A nanobody against a nonpolar patch on a VapC toxin

A leucine sits in a loop near the C-terminus of the target, a VapC family toxin from a type II toxin-antitoxin system of Acidicapsa. With nearby leucines, methionines and an isoleucine, it forms a nonpolar patch edged by serine and threonine. The structures and binding effects described here are inferred by computation, not observed in experiments.

The target: MKLLLDTNALLWMMNGSPQLSQRANAAIRSLSNEGFVSIGSIWEAAIKHRSGNLPQAATLLSDPRAVLANLNLTPLPLHLEHAKLAGLMTNSHKDPLNRMIAAQAILEGLTLVSADAIFDSMLVTRLW

The starting nanobody: EVQLVESGGGLVQAGGSLGLSCSASGLTSSILITGWYRQAPGKQREFVARIVIGGTTGYADTVKGRFTISRDNAKNTVYLQMNSLKPEDTAVYYCSSFASDDNTYWGQGTLVTVSS

The predicted pose of the binder on its target:
Amino acid sequence: MKLLLDTNALLWMMNGSPQLSQRANAAIRSLSNEGFVSIGSIWEAAIKHRSGNLPQAATLLSDPRAVLANLNLTPLPLHLEHAKLAGLMTNSHKDPLNRMIAAQAILEGLTLVSADAIFDSMLVTRLW
Amino acid sequence: EVQLVESGGGLVQAGGSLGLSCSASGLTSSILITGWYRQAPGKQREFVARIVIGGTTGYADTVKGRFTISRDNAKNTVYLQMNSLKPEDTAVYYCSSFASDDNTYWGQGTLVTVSS
């Protein structure tokens, strides 16, 4: 499987949090799977860390490329078609990152690792 | 409101071909994504193929190279051409669309049976 982690799944994996489901943890760690993280998640983490709302992101933000590589995760860039599809989705949840992550998962053929069931209504394949 | 109607299901011998169609009606919003899903008896529904409003397609690994999804914009119809069918492809096939009104629409399904 090709996996896309949302921001929370990434942070929970990094911190060994029990909030990461056992199924999600097993899938991310499987050598037969490829794991991806949107560059939008790095942007979100940086904004929240700067405002004091996400102090646990300090390690990620110190060297995102090295942290992701150590976790066997590949940064996923934002492309034109990702932005276009995300923008055509309405604001059912008002979170532009959720729409961008959904669009990337759909267009790149990725399974989204997320605890948030809202993605199911967007025809995203979700694992949790 | 958007209504999806599948057609083209039936009985086919292994190695054969079958074409499914999904016709949309109800003209109030743009369909952003249309997908085909299937459910075999006693199994969870699984993704088969999708087509996005810009034309990008995607397939499950189990059907790549055998199945082709396409769209006819003039007829508001999405097609799934299924070639080299196997008994493992036996399932009820569902069409589903996500539209710009934030709604997900499902068809009632069409049965495909592949005999050995």
């Amino acid at each position: 499987m090709k996996l896309l982690l949302d921001t929370n799944a990434l942070l929970w994996m990094m911190n060994g949090s029990p909030q990461l489901s056992q199924r999600a943890n097993a899938a991310i760690r499987s050598l037969s799977n490829e794991g991806f993280v949107s560059i939008g998640s790095i942007w979100e983490a940086a904004i929240k860390h700067r405002s004091g709302n996400l102090p646990q992101a300090a390690t990620l933000l110190s060297d995102p490329r090295a942290v992701l590589a150590n976790l066997n995760l590949t940064p996923l860039p934002l492309h034109l078609e990702h932005a276009k599809l995300a923008g055509l989705m309405t604001n059912s949840h008002k979170d532009p990152l959720n729409r961008m992550i959904a669009a990337q998962a759909i267009l790149e053929g990725l399974t989204l690792v997320s605890a948030d069931a809202i993605f199911d209504s967007m025809l995203v394949t979700r694992l949790w | 409101e958007v209504q999806l109607v599948e057609s083209g299901g039936g009985l086919v011998q292994a190695g054969g071909s079958l074409g499914l169609s999904c016709s949309a009606s109800g003209l109030t919003s743009s369909i952003l994504i249309t997908g085909w899903y299937r459910q075999a008896p006693g199994k969870q529904r699984e993704f088969v193929a999708r087509i996005v409003i810009g034309g990008t397609t995607g397939y499950a690994d189990t059907v790549k190279g055998r199945f082709t999804i396409s769209r006819d914009n003039a007829k508001n119809t999405v097609y799934l051409q299924m070639n080299s069918l196997k008994p493992e492809d036996t399932a009820v096939y569902y069409c589903s669309s996500f539209a710009s009104d934030d709604n997900t629409y499902w068809g009632q399904g069409t049965l495909v049976t592949v005999s050995s």

Numbering runs sequentially along each chain, not by an antibody scheme. That loop leucine is target L123, and binder residues I33, F98 and T104 all rest against it. Binder L32, V52 and T56 cover target L85, L88, M89 and L107, while binder D102 reaches the polar edge. Each trial is built on, and compared with, the best design so far, called the incumbent.

What happens when I53E puts an acid in the binder's CDR2?

Result: the variant is predicted to bind worse. I53 only grazes target L88, yet with glutamate the model finds no reliable pose. A charge may be costly beside that leucine, where it could lose water without finding a partner.

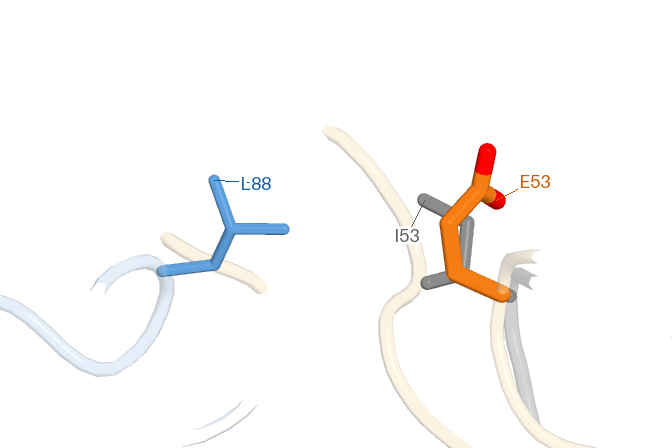
Binder substitution I53E beside target L88, with the old side chain gray, the new one orange and the target blue. Each close-up shows one of several predicted models, with close polar atoms joined by dashes; a bond that most other predictions lack is treated as absent in the text.

What about V52T in CDR2 together with F98W in CDR3?

Result: the pair is strongly disfavored by the calculation. Binder V52 lies against target L85 and L107, and F98 against target S121, M122 and L123; the variant cannot be placed with confidence. Threonine brings a hydroxyl among leucines and tryptophan needs more room, so either could be responsible.

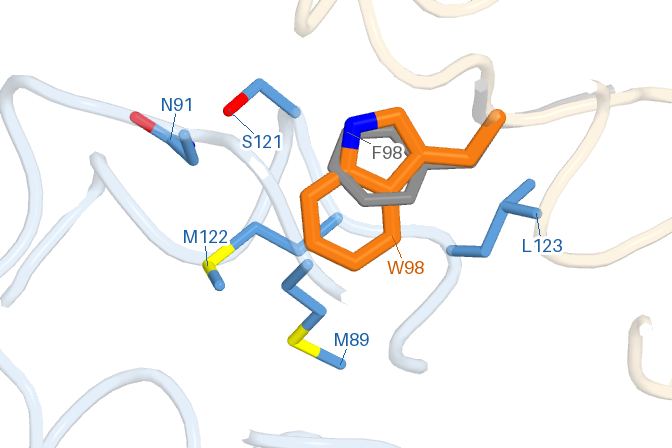
F98W with target M89, S121, M122 and L123.

How does CDR3 respond to S96M combined with F98L?

Result: the design is much less likely to bind, by the model, and has no dependable pose. S96 barely reaches target L123, so a long methionine might crowd that spot, while leucine gives up the broad face of the F98 ring. The two effects cannot be separated here.

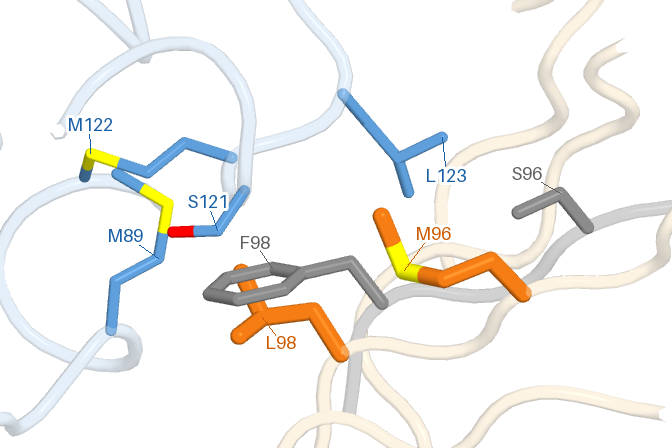
F98L and S96M near target M89, S121, M122 and L123.

And if the CDR3 substitutions are S97T and F98M?

Result: the predicted effect is negative. S97 makes only glancing contact with target L123, and the variant's placement is uncertain. A flexible methionine may fill the ring's place poorly, though the added branch at 97 could also matter.

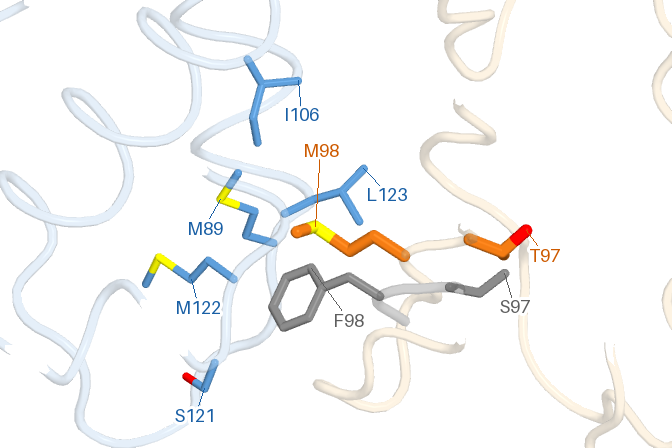
F98M and S97T near target M89, I106, M122 and L123.

What does D102T do, removing a charge from CDR3?

Result: it is predicted to bind better and becomes the incumbent. Aspartate hydrogen-bonds to target T90 and S92; threonine instead bonds to target N91 and leans on M89 and M122. Its hydroxyl and methyl plausibly suit this border between polar and nonpolar surface. Elsewhere, binder L32 and I33 replace V52 on target L85, I33 leaves target I106 and L123, and the binder backbone at I53 bonds to target K84.

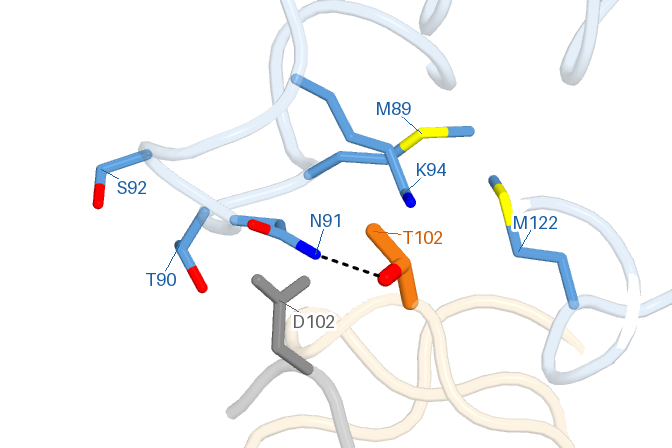
D102T among target M89, T90, N91, S92 and M122.

What follows when F98Y adds a hydroxyl to the CDR3 ring?

Result: the calculation disfavors it. Tyrosine keeps target M89, M122 and L123 but trades I106 for S121. The pose shifts, undoing the recent gains of binder L32, I33 and I53. The likely lesson is that this position prefers a ring without a polar tip.

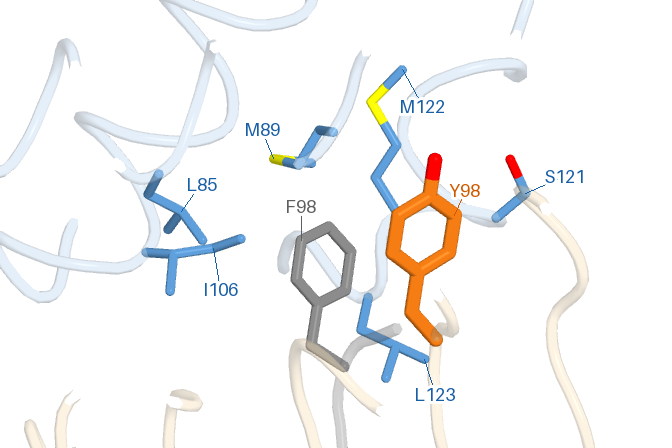
F98Y with target M89, I106, S121, M122 and L123.

Where does I33Y in CDR1 lead, made together with T102S in CDR3?

Result: the predicted effect is large and positive, and both substitutions enter the incumbent. Where I33 touches only target L85, tyrosine spans L85, I106 and L123 and hydrogen-bonds to the backbone of target M122. S102 merely brushes target M89, T90 and K94. Binder R50 now meets target I106 and bonds to the L123 backbone, although hydrogen bonds to target E81 and K84 disappear. The contacts point toward the tyrosine, but this trial alone cannot assign the credit.

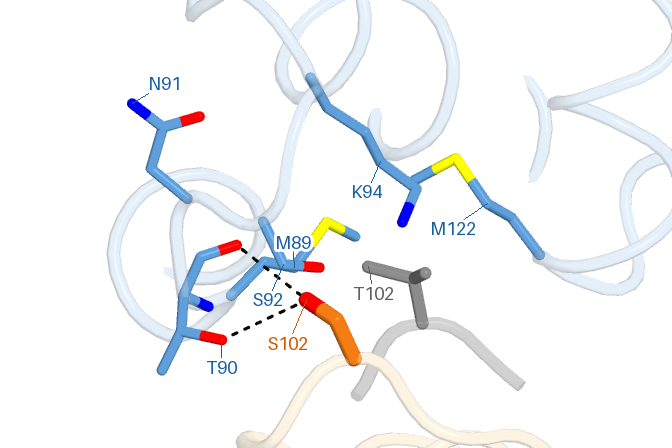
T102S beside target M89, T90, N91, K94 and M122.

What if Y33F removes the ring's hydroxyl while D101E lengthens an acid in CDR3?

Result: the variant is predicted to bind far worse, and no convincing complex emerges. Phenylalanine cannot make the tyrosine's hydrogen bond to target M122. D101 hardly touches target T90, which makes the missing hydroxyl the simpler explanation, though an unproven one.

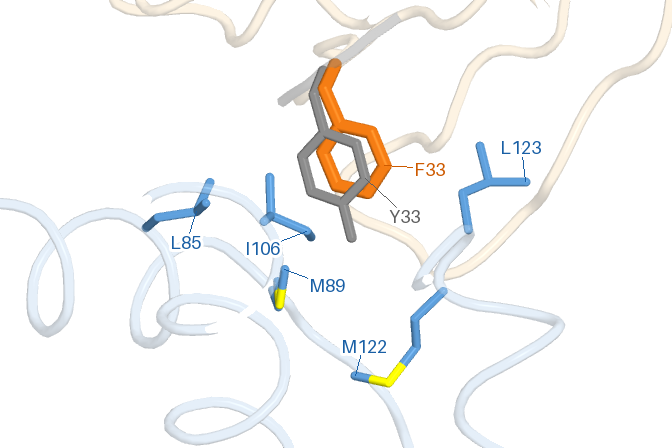
Y33F with target L85, I106, M122 and L123.

How does Y33F fare with D101Y as its partner?

Result: this pair is also strongly disfavored by the calculation, again without a trustworthy pose. Very different replacements at binder position 101 give the same outcome, which strengthens the suspicion about the shared Y33F without isolating it.

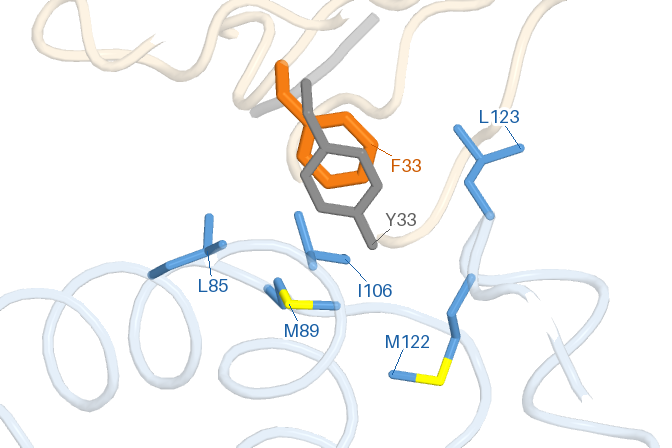
Y33F amid target L85, M89, I106, M122 and L123.

What comes of pairing F98L with T104N in CDR3?

Result: binding is much less likely, by the model. In the incumbent, F98 covers target M89 and M122, while T104 bonds to the backbone of target S121 and rests on L123. The variant has no secure placement. Both substitutions probably give up useful nonpolar surface, a ring in one case and a methyl in the other.

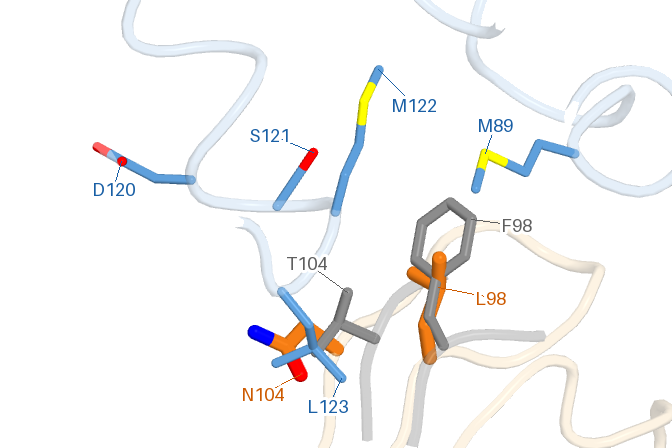
F98L and T104N with target M89, S121, M122 and L123.

What does Y33L do on its own?

Result: the predicted effect is strongly negative, and the model cannot settle on a pose. Leucine is nonpolar, like target L85, I106 and L123, but it is shorter than tyrosine and its side chain cannot bond to the M122 backbone. Hydrophobicity alone appears insufficient here.

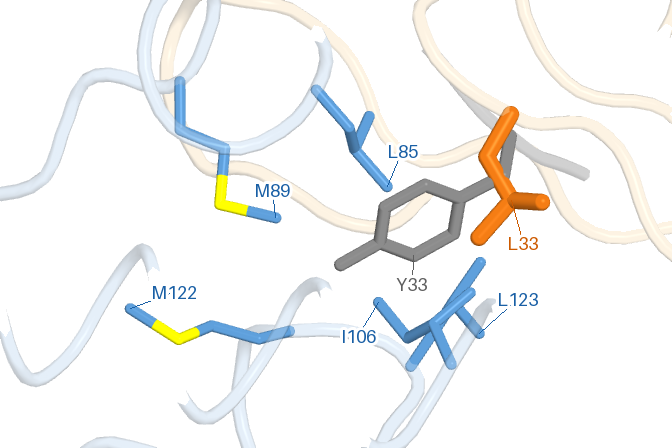
Y33L facing target L85, I106, M122 and L123.

How about T56N in CDR2 alongside S102R in CDR3?

Result: the design is predicted to bind far worse. T56 lies on target L107 and S102 skims the loop around target T90; the new residues have no reliable contacts to read. Asparagine may suit the leucine poorly, or arginine may be too large and too positive near target K94.

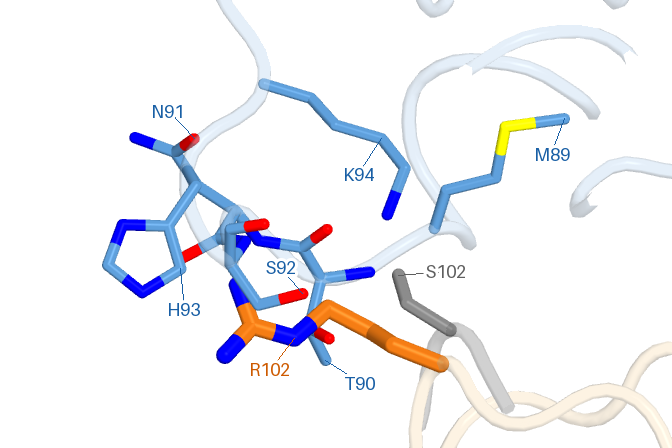
S102R, laid onto the earlier design's pose, beside target M89, T90, S92 and K94.

What happens when S102D restores the starting aspartate?

Result: the predicted effect is neutral, and the incumbent keeps serine. Aspartate turns a faint touch into contact with target T90 and hydrogen bonds to the backbone of T90 and S92. Those bonds may only repay the cost of stripping water from a charge.

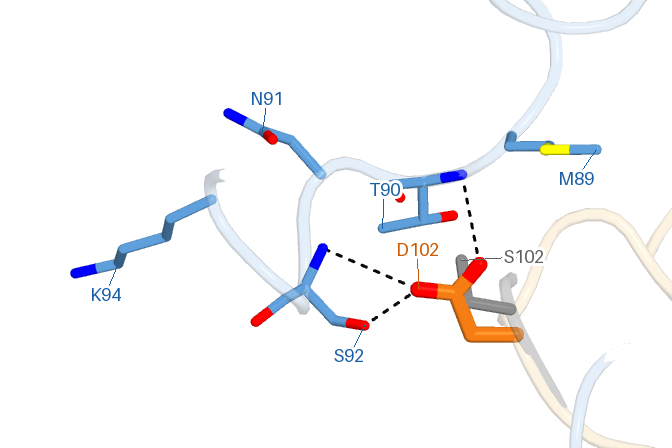
S102D along target M89, T90, N91, S92 and K94.

What does G58N do, placing a side chain where CDR2 has none?

Result: it is favored by the calculation and is carried into the incumbent. Glycine has no steady contact, whereas asparagine settles against target G109. A target glycine leaves its backbone accessible, so the gain plausibly comes from extending the interface over it.

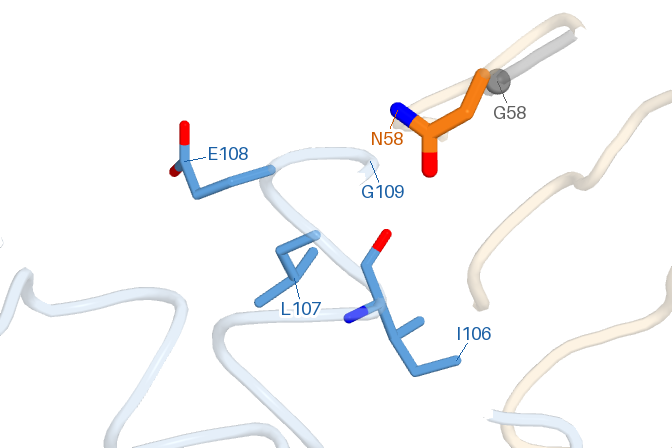
G58N near target I106, L107, E108 and G109.

How does a small branched residue behave in CDR1, as in Y33V?

Result: the variant is far less likely to bind, by the model. Valine still touches target I106 and L123 but loses L85 and the bond to the M122 backbone. Binder S100 also loses its backbone bond with target T90, and binder W106 leaves L123. New contacts, from binder R50 to target T125 and from F98 to L123, evidently do not compensate.

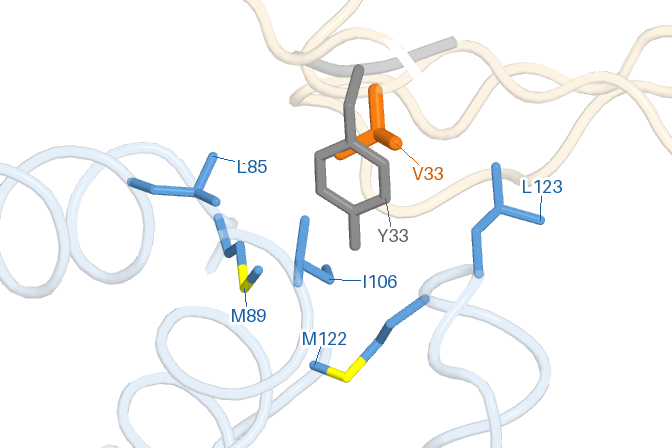
Y33V with target L85, I106, M122 and L123.

What is the effect of R50P at the start of CDR2?

Result: the calculation strongly disfavors it. Arginine lies along target I106 and bonds to the L123 backbone; proline scarcely reaches I106, cannot donate a hydrogen bond and may strain its own strand. Binder N58 gains bonds to the backbone of target I106 and L107, and Y33 gains packing on target M122, but these seem a poor exchange.

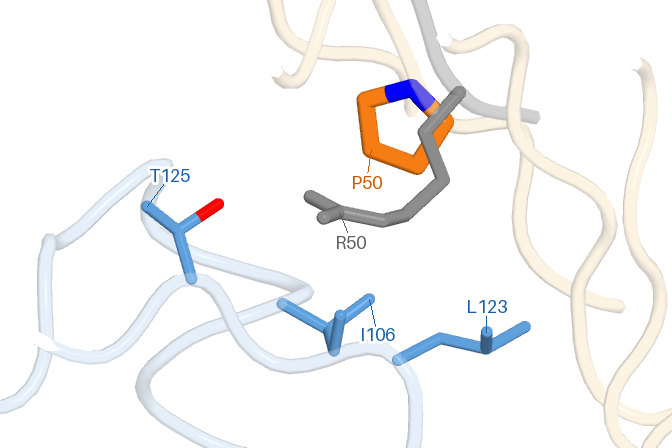
R50P beside target I106, L123 and T125.

What if Y33E swaps the CDR1 ring for an acid?

Result: it is predicted to bind much worse, with no credible pose. Glutamate would bring a charge among target L85, I106 and L123, and a carboxylate cannot donate a hydrogen bond as a hydroxyl can. Both features probably count against it.

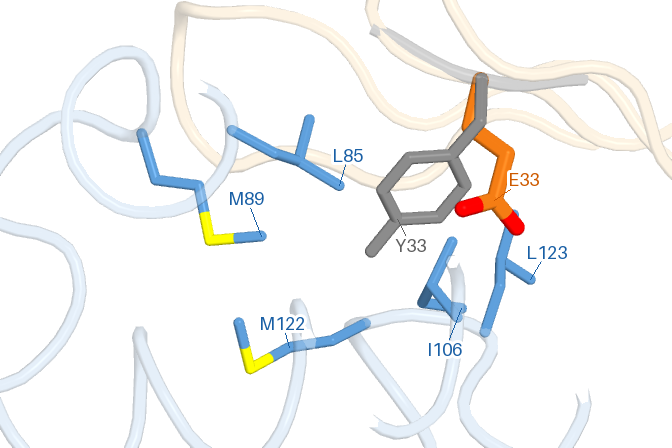
Y33E, laid onto the earlier design's pose, with target L85, I106, M122 and L123.

What do T56W in CDR2 and S96V in CDR3 do by adding nonpolar bulk?

Result: the predicted effect is negative. Tryptophan keeps target L107 and adds E81, and valine touches target L123 as serine does. However, binder framework residues Y37 and W106 both lose L123. The extra bulk may hold the framework away, though which substitution does so is unresolved.

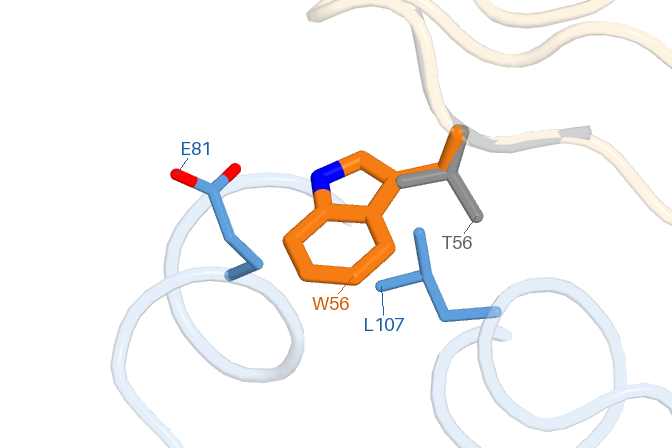
T56W with target E81 and L107.

The best design overall carries I33Y, G58N and D102S relative to the start. It is predicted to bind far better than the starting nanobody, and its interface is modelled with confidence.

Its sequence: EVQLVESGGGLVQAGGSLGLSCSASGLTSSILYTGWYRQAPGKQREFVARIVIGGTTNYADTVKGRFTISRDNAKNTVYLQMNSLKPEDTAVYYCSSFASDSNTYWGQGTLVTVSS

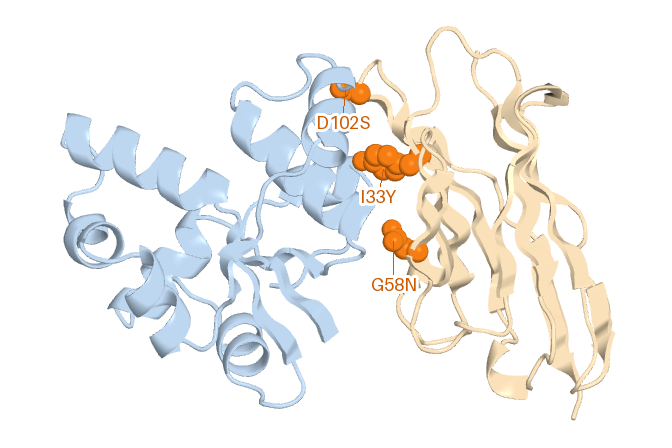
The whole final complex, with the target pale blue, the binder pale orange and the side chains that differ from the start as orange spheres.

What, then, does this target want from a binder? The predictions favor close cover of its nonpolar patch, combined with hydrogen bonds to its backbone. Tyrosine at binder position 33 supplies both, bridging target L85, I106 and L123 while bonding to M122. Arginine at 50 does likewise with target I106 and the L123 backbone, and phenylalanine is preferred at 98, over target M89 and M122. Around them, binder L32, V52 and T56 cover the helical leucines, while Y37, S96, T104 and W106 gather on target L123.

At the rim, the predictions favor asparagine over glycine at binder position 58 and accept a small polar residue at 102, where serine bonds to target T90 and S92 in the final model. They disfavor aliphatic or acidic replacements for Y33, proline at 50, glutamate at 53 and a hydroxyl on the ring at 98. Less certainly, because the evidence comes from paired substitutions, they also argue against removing the Y33 hydroxyl, reshaping F98, or adding bulk that draws the framework off target L123.